Student: The target is an autolysin from Clostridium neonatale, possibly just one domain of it: MQTGWIKDNERWYFLSQSGDMKTGWQYIDGAWYYLNEESDGYMGVMKTGWVYTGGKWYLLSESGKMNTGWIQDNGKWYYLNENGSMAVNTTVDGYSIGAYGSLL

The starting design is a 75-residue minibinder: QTFFEMLKDEAKSNSYYRNLLEMYQNMMQMAKDAGDEEMIKEIEEAAKKAKNAKEFKREMMKLHKKMMQKEPESQ

A model of the two together, with the target as the first chain:
């Protein structure tokens, strides 16, 4: 029986100590990850990049970790709130953030 | 009846379809807040043309990537 992080066909999954495949938001080894919840053939797959879930946009690192704070992606700055959600139409630390979430 | 019309009904009882509908609504609102008339039309057209959930999600994610590459409001 396998447990913990496993890699299959270039995709990462996380199994509980009882061997159950985890889905959704998971706090693992000090970081948040989002594991696919969709019955689309990729259930349980660790997500990276921009993800929309729970009514919010999140940015997951290349290693799957949820970003918080100021982060630069593709040449543009974004602010991810403490819960990981992208800030829009607001001011953070004196900097204006637009409707698409990037620093103005 | 299009997939988009079905999506609105199915979102009431299916969390995956609800997430898809909410993503569409959020992106539409972001485009409206940005005054991005081109993006508004693209989102509406993609939603109406999608034939199933996989296609709908793929098109929304493609447009989100395009949104992230656009100039800020002060362009």
């Amino acid at each position: 029986m396998q447990t913990g992080w496993i890699k299959d066909n270039e995709r990462w999954y996380f199994l509980s100590q009882s061997g159950d495949m985890k889905t959704g938001w998971q706090y693992i080894d000090g970081a948040w990850y989002y594991l696919n919840e969709e019955s689309d053939g990729y259930m349980g797959v660790m997500k990276t990049g921009w993800v929309y879930t729970g009514g919010k946009w999140y940015l997951l690192s290349e290693s799957g970790k949820m970003n918080t704070g100021w982060i630069q992606d593709n040449g543009k700055w974004y602010y991810l709130n403490e819960n990981g959600s992208m800030a829009v139409n607001t001011t953070v630390d004196g900097y204006s953030i637009g409707a698409y979430g990037s620093l103005l | 009846q299009t997939f988009f019309e079905m999506l609105k009904d199915e979102a009431k009882s299916n969390s995956y379809y609800r997430n898809l509908l909410e993503m569409y609504q959020n992106m539409m609102q972001m485009a409206k807040d940005a005054g991005d008339e081109e993006m508004i039309k693209e989102i509406e057209e993609a939603a109406k043309k999608a034939k199933n959930a996989k296609e709908f999600k793929r098109e929304m994610m493609k447009l989100h990537k395009k949104m992230m590459q656009k100039e800020p409001e002060s362009q």

Where do they meet?

Tutor: Binder helices 2 and 4 lie across the target's strands and loops, on a surface rich in aromatic residues: W50, Y52, W57, Y78 and Y100. Acidic E38 and D40, along with N74, K76 and N89, sit around them. Every structure and binding effect here is computed rather than measured.

Student: The first design makes H64F in binder helix 4, where the histidine rests against target W50 and W57. What happens?

Tutor: The edit is predicted to be helpful, and this design becomes the current lead. Phenylalanine meets the same tryptophans, and its nonpolar ring probably suits them better because it has no nitrogens that need hydrogen-bond partners.

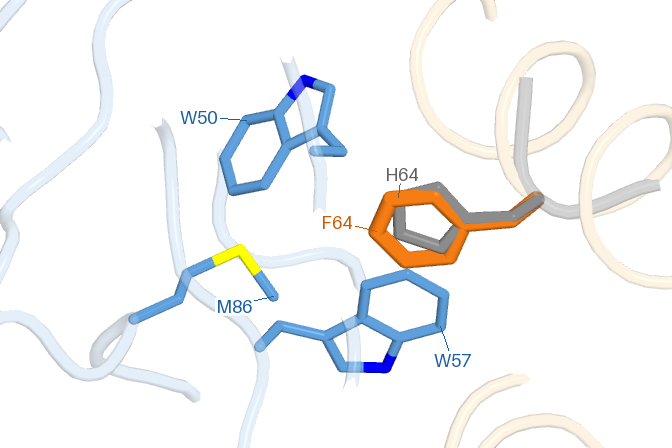
H64F beside target W50, W57 and M86, with the old side chain gray, the new one orange and target residues blue. Each close-up shows one of several predicted models, with close polar atoms joined by dashes; the discussion ignores those that don't recur across predictions.

Student: What about P72A, in the binder's tail loop? The proline only grazes target K76 and L103.

Tutor: That is predicted to be harmful, so proline stays. Alanine touches K76, but binder K70 loses its backbone hydrogen bond to that residue, and binder M68 leaves target Y100. Proline's rigidity may hold the neighboring stretch in place.

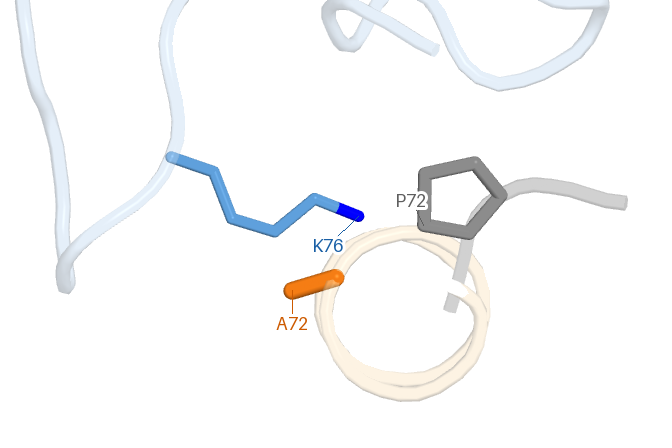
P72A near target K76, with the old binder laid onto the new pose.

Student: Binder K54, in helix 4, makes no lasting contact with the target. How does K54R fare?

Tutor: It comes out harmless, with no real change, and is not kept. Arginine hydrogen-bonds to the backbone of target D40, and binder M61 reaches target W50. An exposed hydrogen bond may gain little over one made with water.

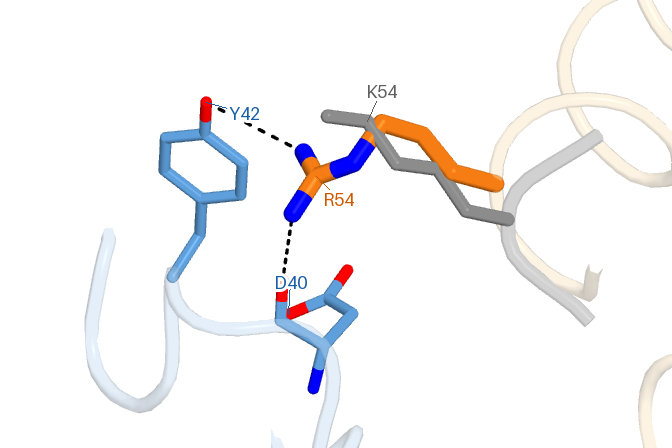
K54R with target D40 and Y42.

Student: In helix 2, binder N19 hydrogen-bonds to the backbone of target Y52. What does N19H do?

Tutor: The prediction is again harmless, and the current lead stands. Histidine gives up that bond to lie against target E38 and Y52, while binder E22 stops leaning on Y52. Gains and losses seem to cancel.

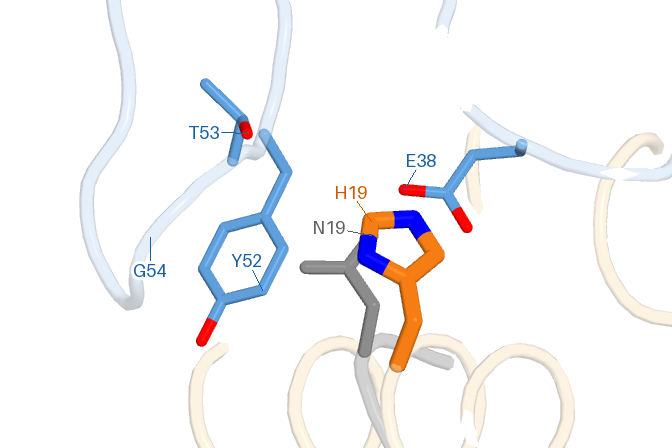
N19H with target E38, Y52, T53 and G54.

Student: And Q69H? That helix 4 glutamine sits against target N74.

Tutor: Harmless but no better is the prediction, so glutamine remains. Histidine keeps the contact and adds a hydrogen bond to N74, and binder Y16 reaches target D40. Apparently either polar side chain serves at this edge.

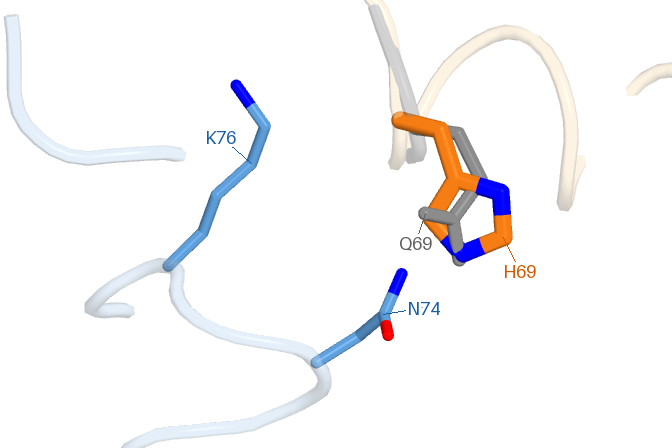
Q69H with target N74 and K76.

Student: Binder A31, in helix 2, just brushes target Y100. What comes of A31E?

Tutor: It is predicted to be very harmful and is dropped. Glutamate touches Y100 and hydrogen-bonds to it, but binder D36 loses both interactions with that tyrosine. The backbone bond from binder M68 also shifts from target Y78 to K76. The new acid probably displaces one that is already well placed.

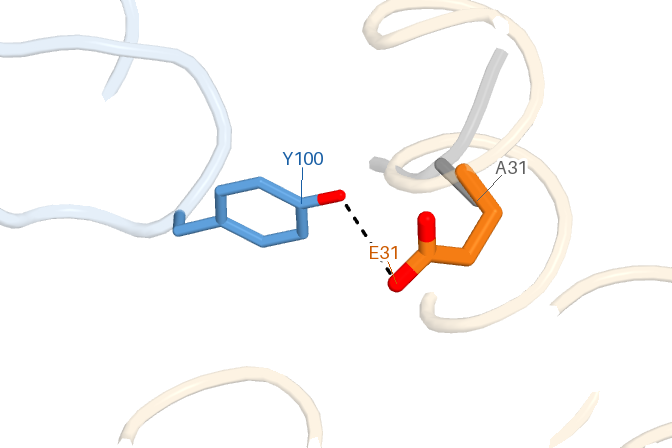
A31E beside target Y100.

Student: Binder M68, in helix 4, contacts target W50, Y78 and Y100, and its backbone hydrogen-bonds to Y78. What about M68F?

Tutor: The predicted effect is severely harmful, so the edit is discarded. The binder can no longer be placed reliably, leaving no contacts to interpret. A broad, rigid ring may simply not fit among those aromatics.

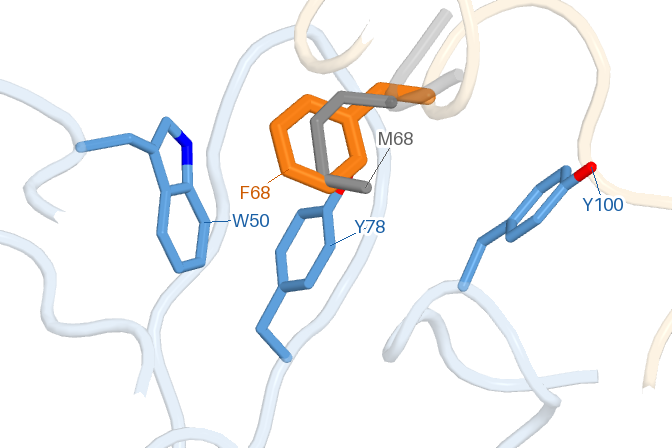
M68F with target W50, Y78 and Y100.

Student: Its neighbor M67 lies against target Y100. How does M67F do?

Tutor: This too is predicted to be very harmful, and methionine stays. Phenylalanine still touches Y100, and binder M68 gains a backbone bond to target K76, so the contacts don't explain the setback. Perhaps the ring strains the local packing.

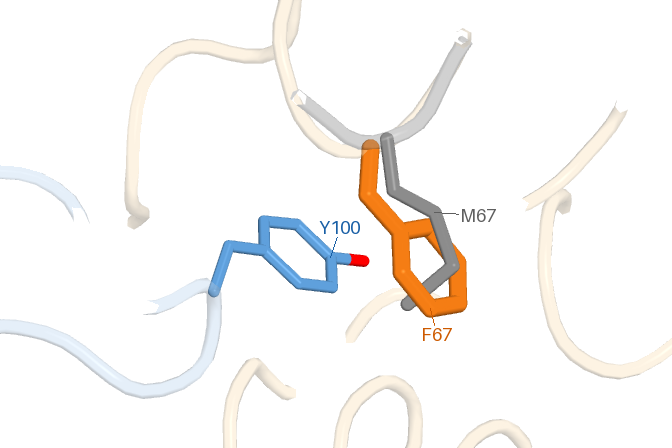
M67F beside target Y100.

Student: Back in helix 2, binder M30 also rests on target Y100. What happens with M30T?

Tutor: It is rejected, with a strongly harmful predicted effect. Threonine touches target A99 and Y100, but binder D33 loses its hydrogen bond to target N89, and binder E22 and D36 lose packing against target Y52 and Y100, respectively. A short, branched residue probably fills the space poorly and is less comfortable in a helix.

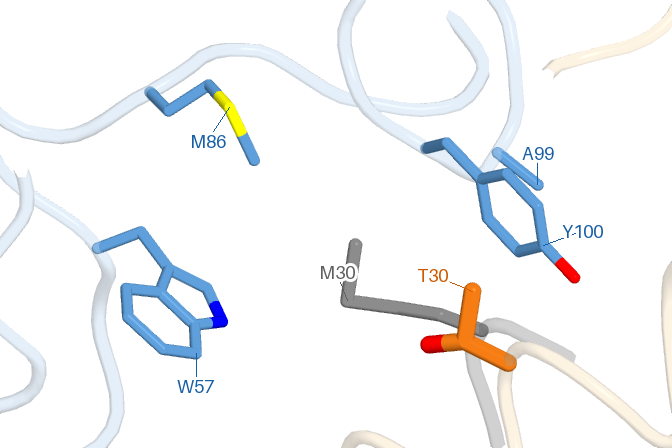
M30T with target W57, M86, A99 and Y100.

Student: And M30R, replacing that same Y100 contact with a longer side chain?

Tutor: Arginine is also predicted to be very harmful and is not kept. It reaches target V88, A99 and Y100, and contacts appear elsewhere, though binder K70 loses its backbone bond to target K76. Length alone seems insufficient, and partly burying a charge may be costly.

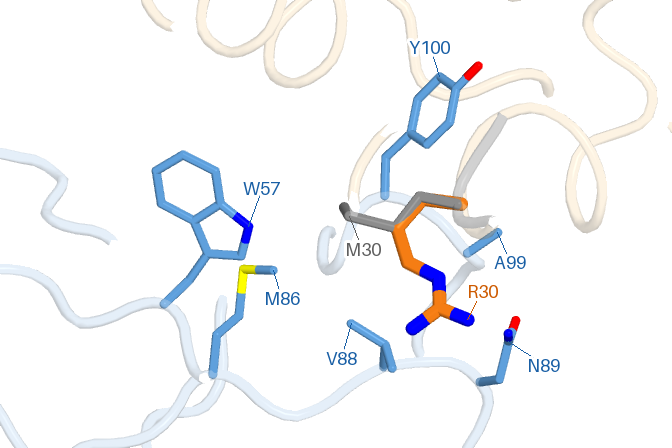
M30R with target W57, M86, V88, N89, A99 and Y100.

Student: Binder K70, in the tail, lies on target Y100 and makes that backbone bond to K76. What does K70R change?

Tutor: Very little: it is predicted to be harmless, and lysine is retained. Arginine preserves both interactions, plausibly because it offers a similar long stem and the bond uses the backbone.

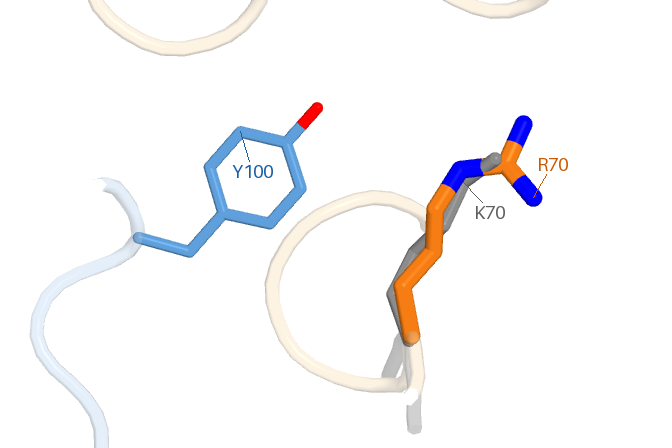
K70R beside target Y100.

Student: The next design combines Y16F, N19Q and F64L. Binder Y16, in helix 2, touches target E38, N19 bonds to the target's Y52 backbone, and F64 meets target W50 and W57.

Tutor: Together they are predicted to be very harmful, and none is carried forward. No trustworthy pose emerges. Losing the ring beside the tryptophans could matter, but the blame cannot be assigned to any one edit.

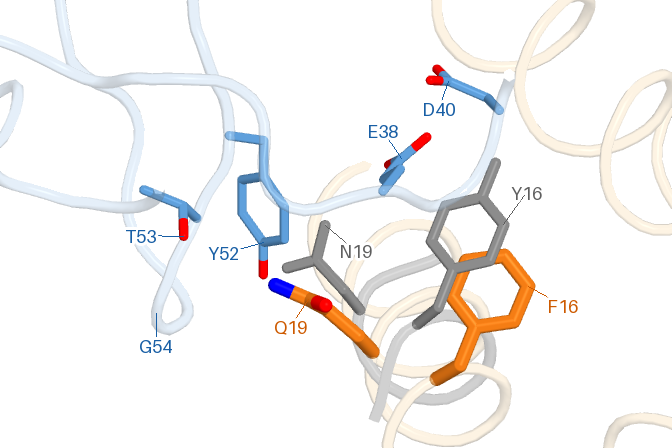
N19Q and Y16F with target E38, D40, Y52, T53 and G54.

Student: What about K57E, M68L and S74N together? Binder K57, in helix 4, is near the similarly charged target K47. M68 contacts target W50, Y78 and Y100, and binder S74, in the tail, has no persistent partner.

Tutor: The combination is predicted to be helpful and joins H64F in the current lead. Binder L68 keeps W50 and Y78, lets go of Y100, and makes backbone bonds to target K76 and Y78. Binder K54 engages target D40, and binder M61 reaches W50. Binder E57 trades the possible repulsion from K47 for one from D40, while binder N74 stays free. Leucine may fit where phenylalanine does not, but no edit can be credited alone.

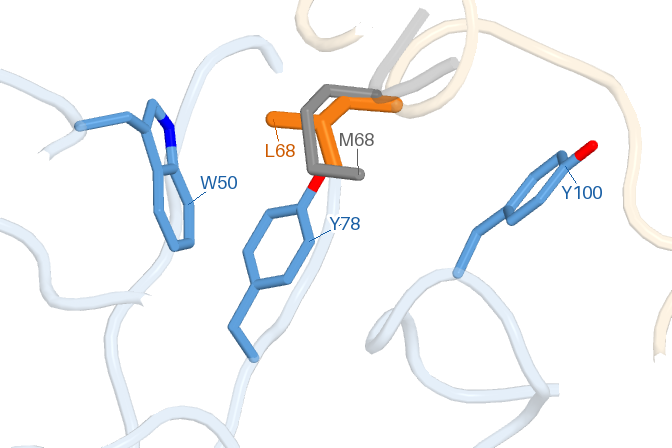
M68L with target W50, Y78 and Y100.

Student: In this current lead, binder M30 still contacts target Y100. How does M30V fare?

Tutor: The prediction is very harmful, so methionine remains. Valine touches Y100, but binder A34 no longer does. As with threonine, binder D33 loses target N89 and binder E22 loses packing on target Y52. Being nonpolar is apparently not enough without methionine's reach and flexibility.

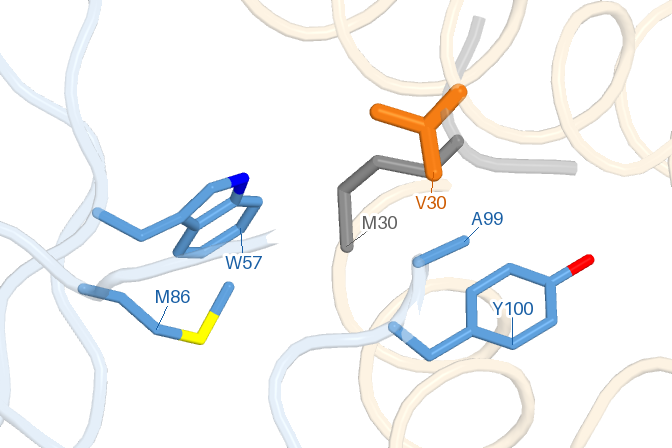
M30V with target W57, M86, A99 and Y100.

Student: Now take M30S, F64M and K70L. Binder M30 and K70 touch target Y100, K70 also bonds to target K76, and F64 contacts target W50, W57 and M86.

Tutor: That set is predicted to be severely harmful and is left behind. The binding pose becomes too uncertain to read. Serine fits the pattern of trouble at position 30, though the other edits may contribute.

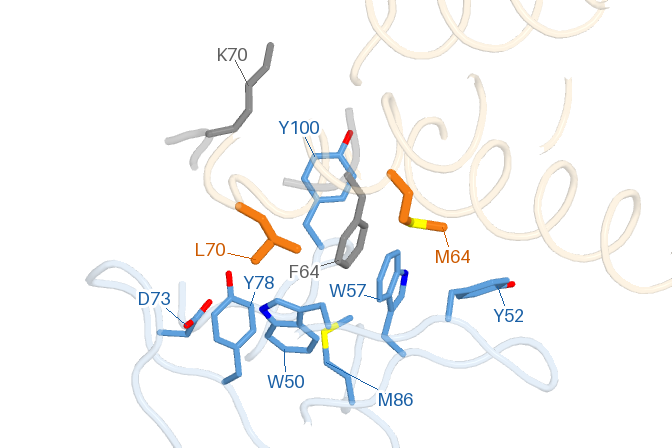
F64M and K70L with target W50, Y52, W57, D73, Y78, M86 and Y100.

Student: What does P72A do in the current lead, where the proline lightly touches target L104?

Tutor: Once more it is predicted to be harmful and is dropped. Alanine meets target K76, and binder E71 gains contacts with target G98, A99 and Y100. However, the backbone bond from binder K70 to K76 disappears again, and binder Q69 leaves target N74. This supports the idea that proline positions the tail.

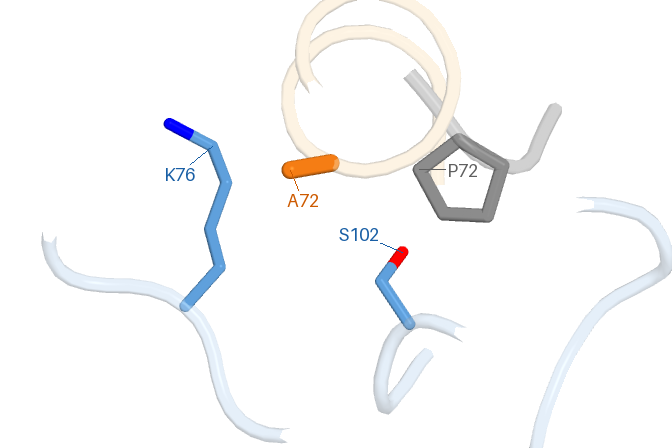
P72A near target K76 and S102, with the old binder laid onto the new pose.

Student: And N19H in this background? The asparagine still bonds to the backbone of target Y52.

Tutor: Here it is predicted to be helpful, and it enters the current lead. Histidine again lies against target E38 and Y52. Binder E22 loses packing on Y52, and binder K54 releases target D40. The ring may cover this patch better, but the contacts don't explain why the benefit appears only now.

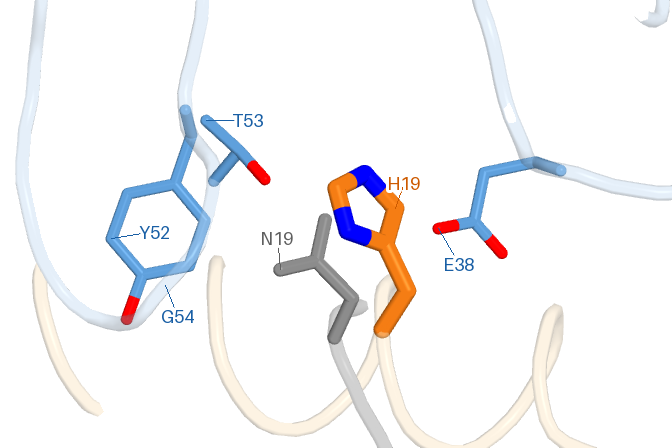
N19H with target E38, Y52, T53 and G54.

Student: What about E22I, M30R and N74Q? Binder E22, in helix 2, has a backbone bond to target Y52, M30 rests on target Y100, and binder N74 has no regular contact.

Tutor: A very harmful effect is predicted, and the current lead stands. Isoleucine keeps the bond and adds packing against Y52, arginine reaches target V88, A99 and Y100, and glutamine stays free. M30R is the likeliest cause, given its earlier showing alone.

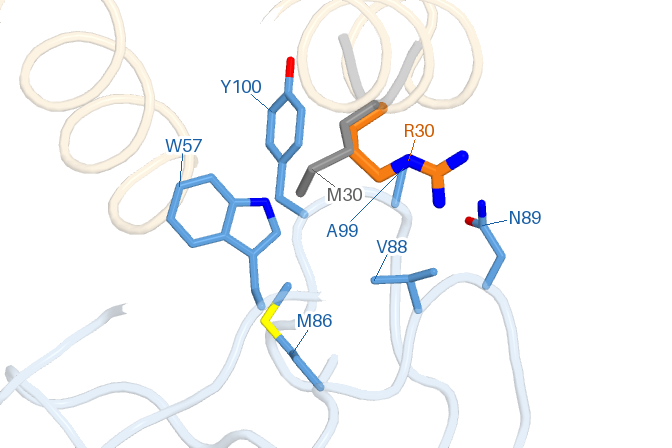
M30R with target W57, M86, V88, N89, A99 and Y100.

Student: Which design is best overall?

Tutor: The one carrying N19H, K57E, H64F, M68L and S74N. It is predicted to be far better than the start, with a confidently modelled interface: QTFFEMLKDEAKSNSYYRHLLEMYQNMMQMAKDAGDEEMIKEIEEAAKKAKNAKEFEREMMKLFKKMLQKEPENQ

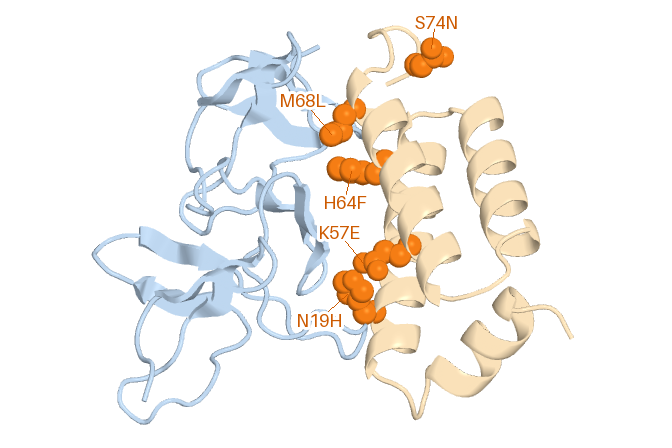
The final complex, with the target pale blue, the binder pale orange and side chains that differ from the start as orange spheres.

Student: So what does this target want from a binder?

Tutor: The predictions favor well-fitted nonpolar side chains over its aromatic surface. Binder F64 covers target W50 and W57, with binder M23, M27 and M61 also against W57. Position 68, against target W50 and Y78, accepts leucine or methionine. Around target Y100, they favor methionine at binder positions 30 and 67, a small residue at 31, and lysine or arginine at 70.

At the edges, the favored design has histidine at 19 against target Y52, hydrogen bonds from binder N26, D33 and D36 to target W57, N89 and Y100, respectively, and proline at 72. The predictions argue against short, branched or charged residues at 30, phenylalanine at 67 or 68, and glutamate at 31. Extra hydrogen bonds alone bring little predicted benefit, especially if they displace existing ones.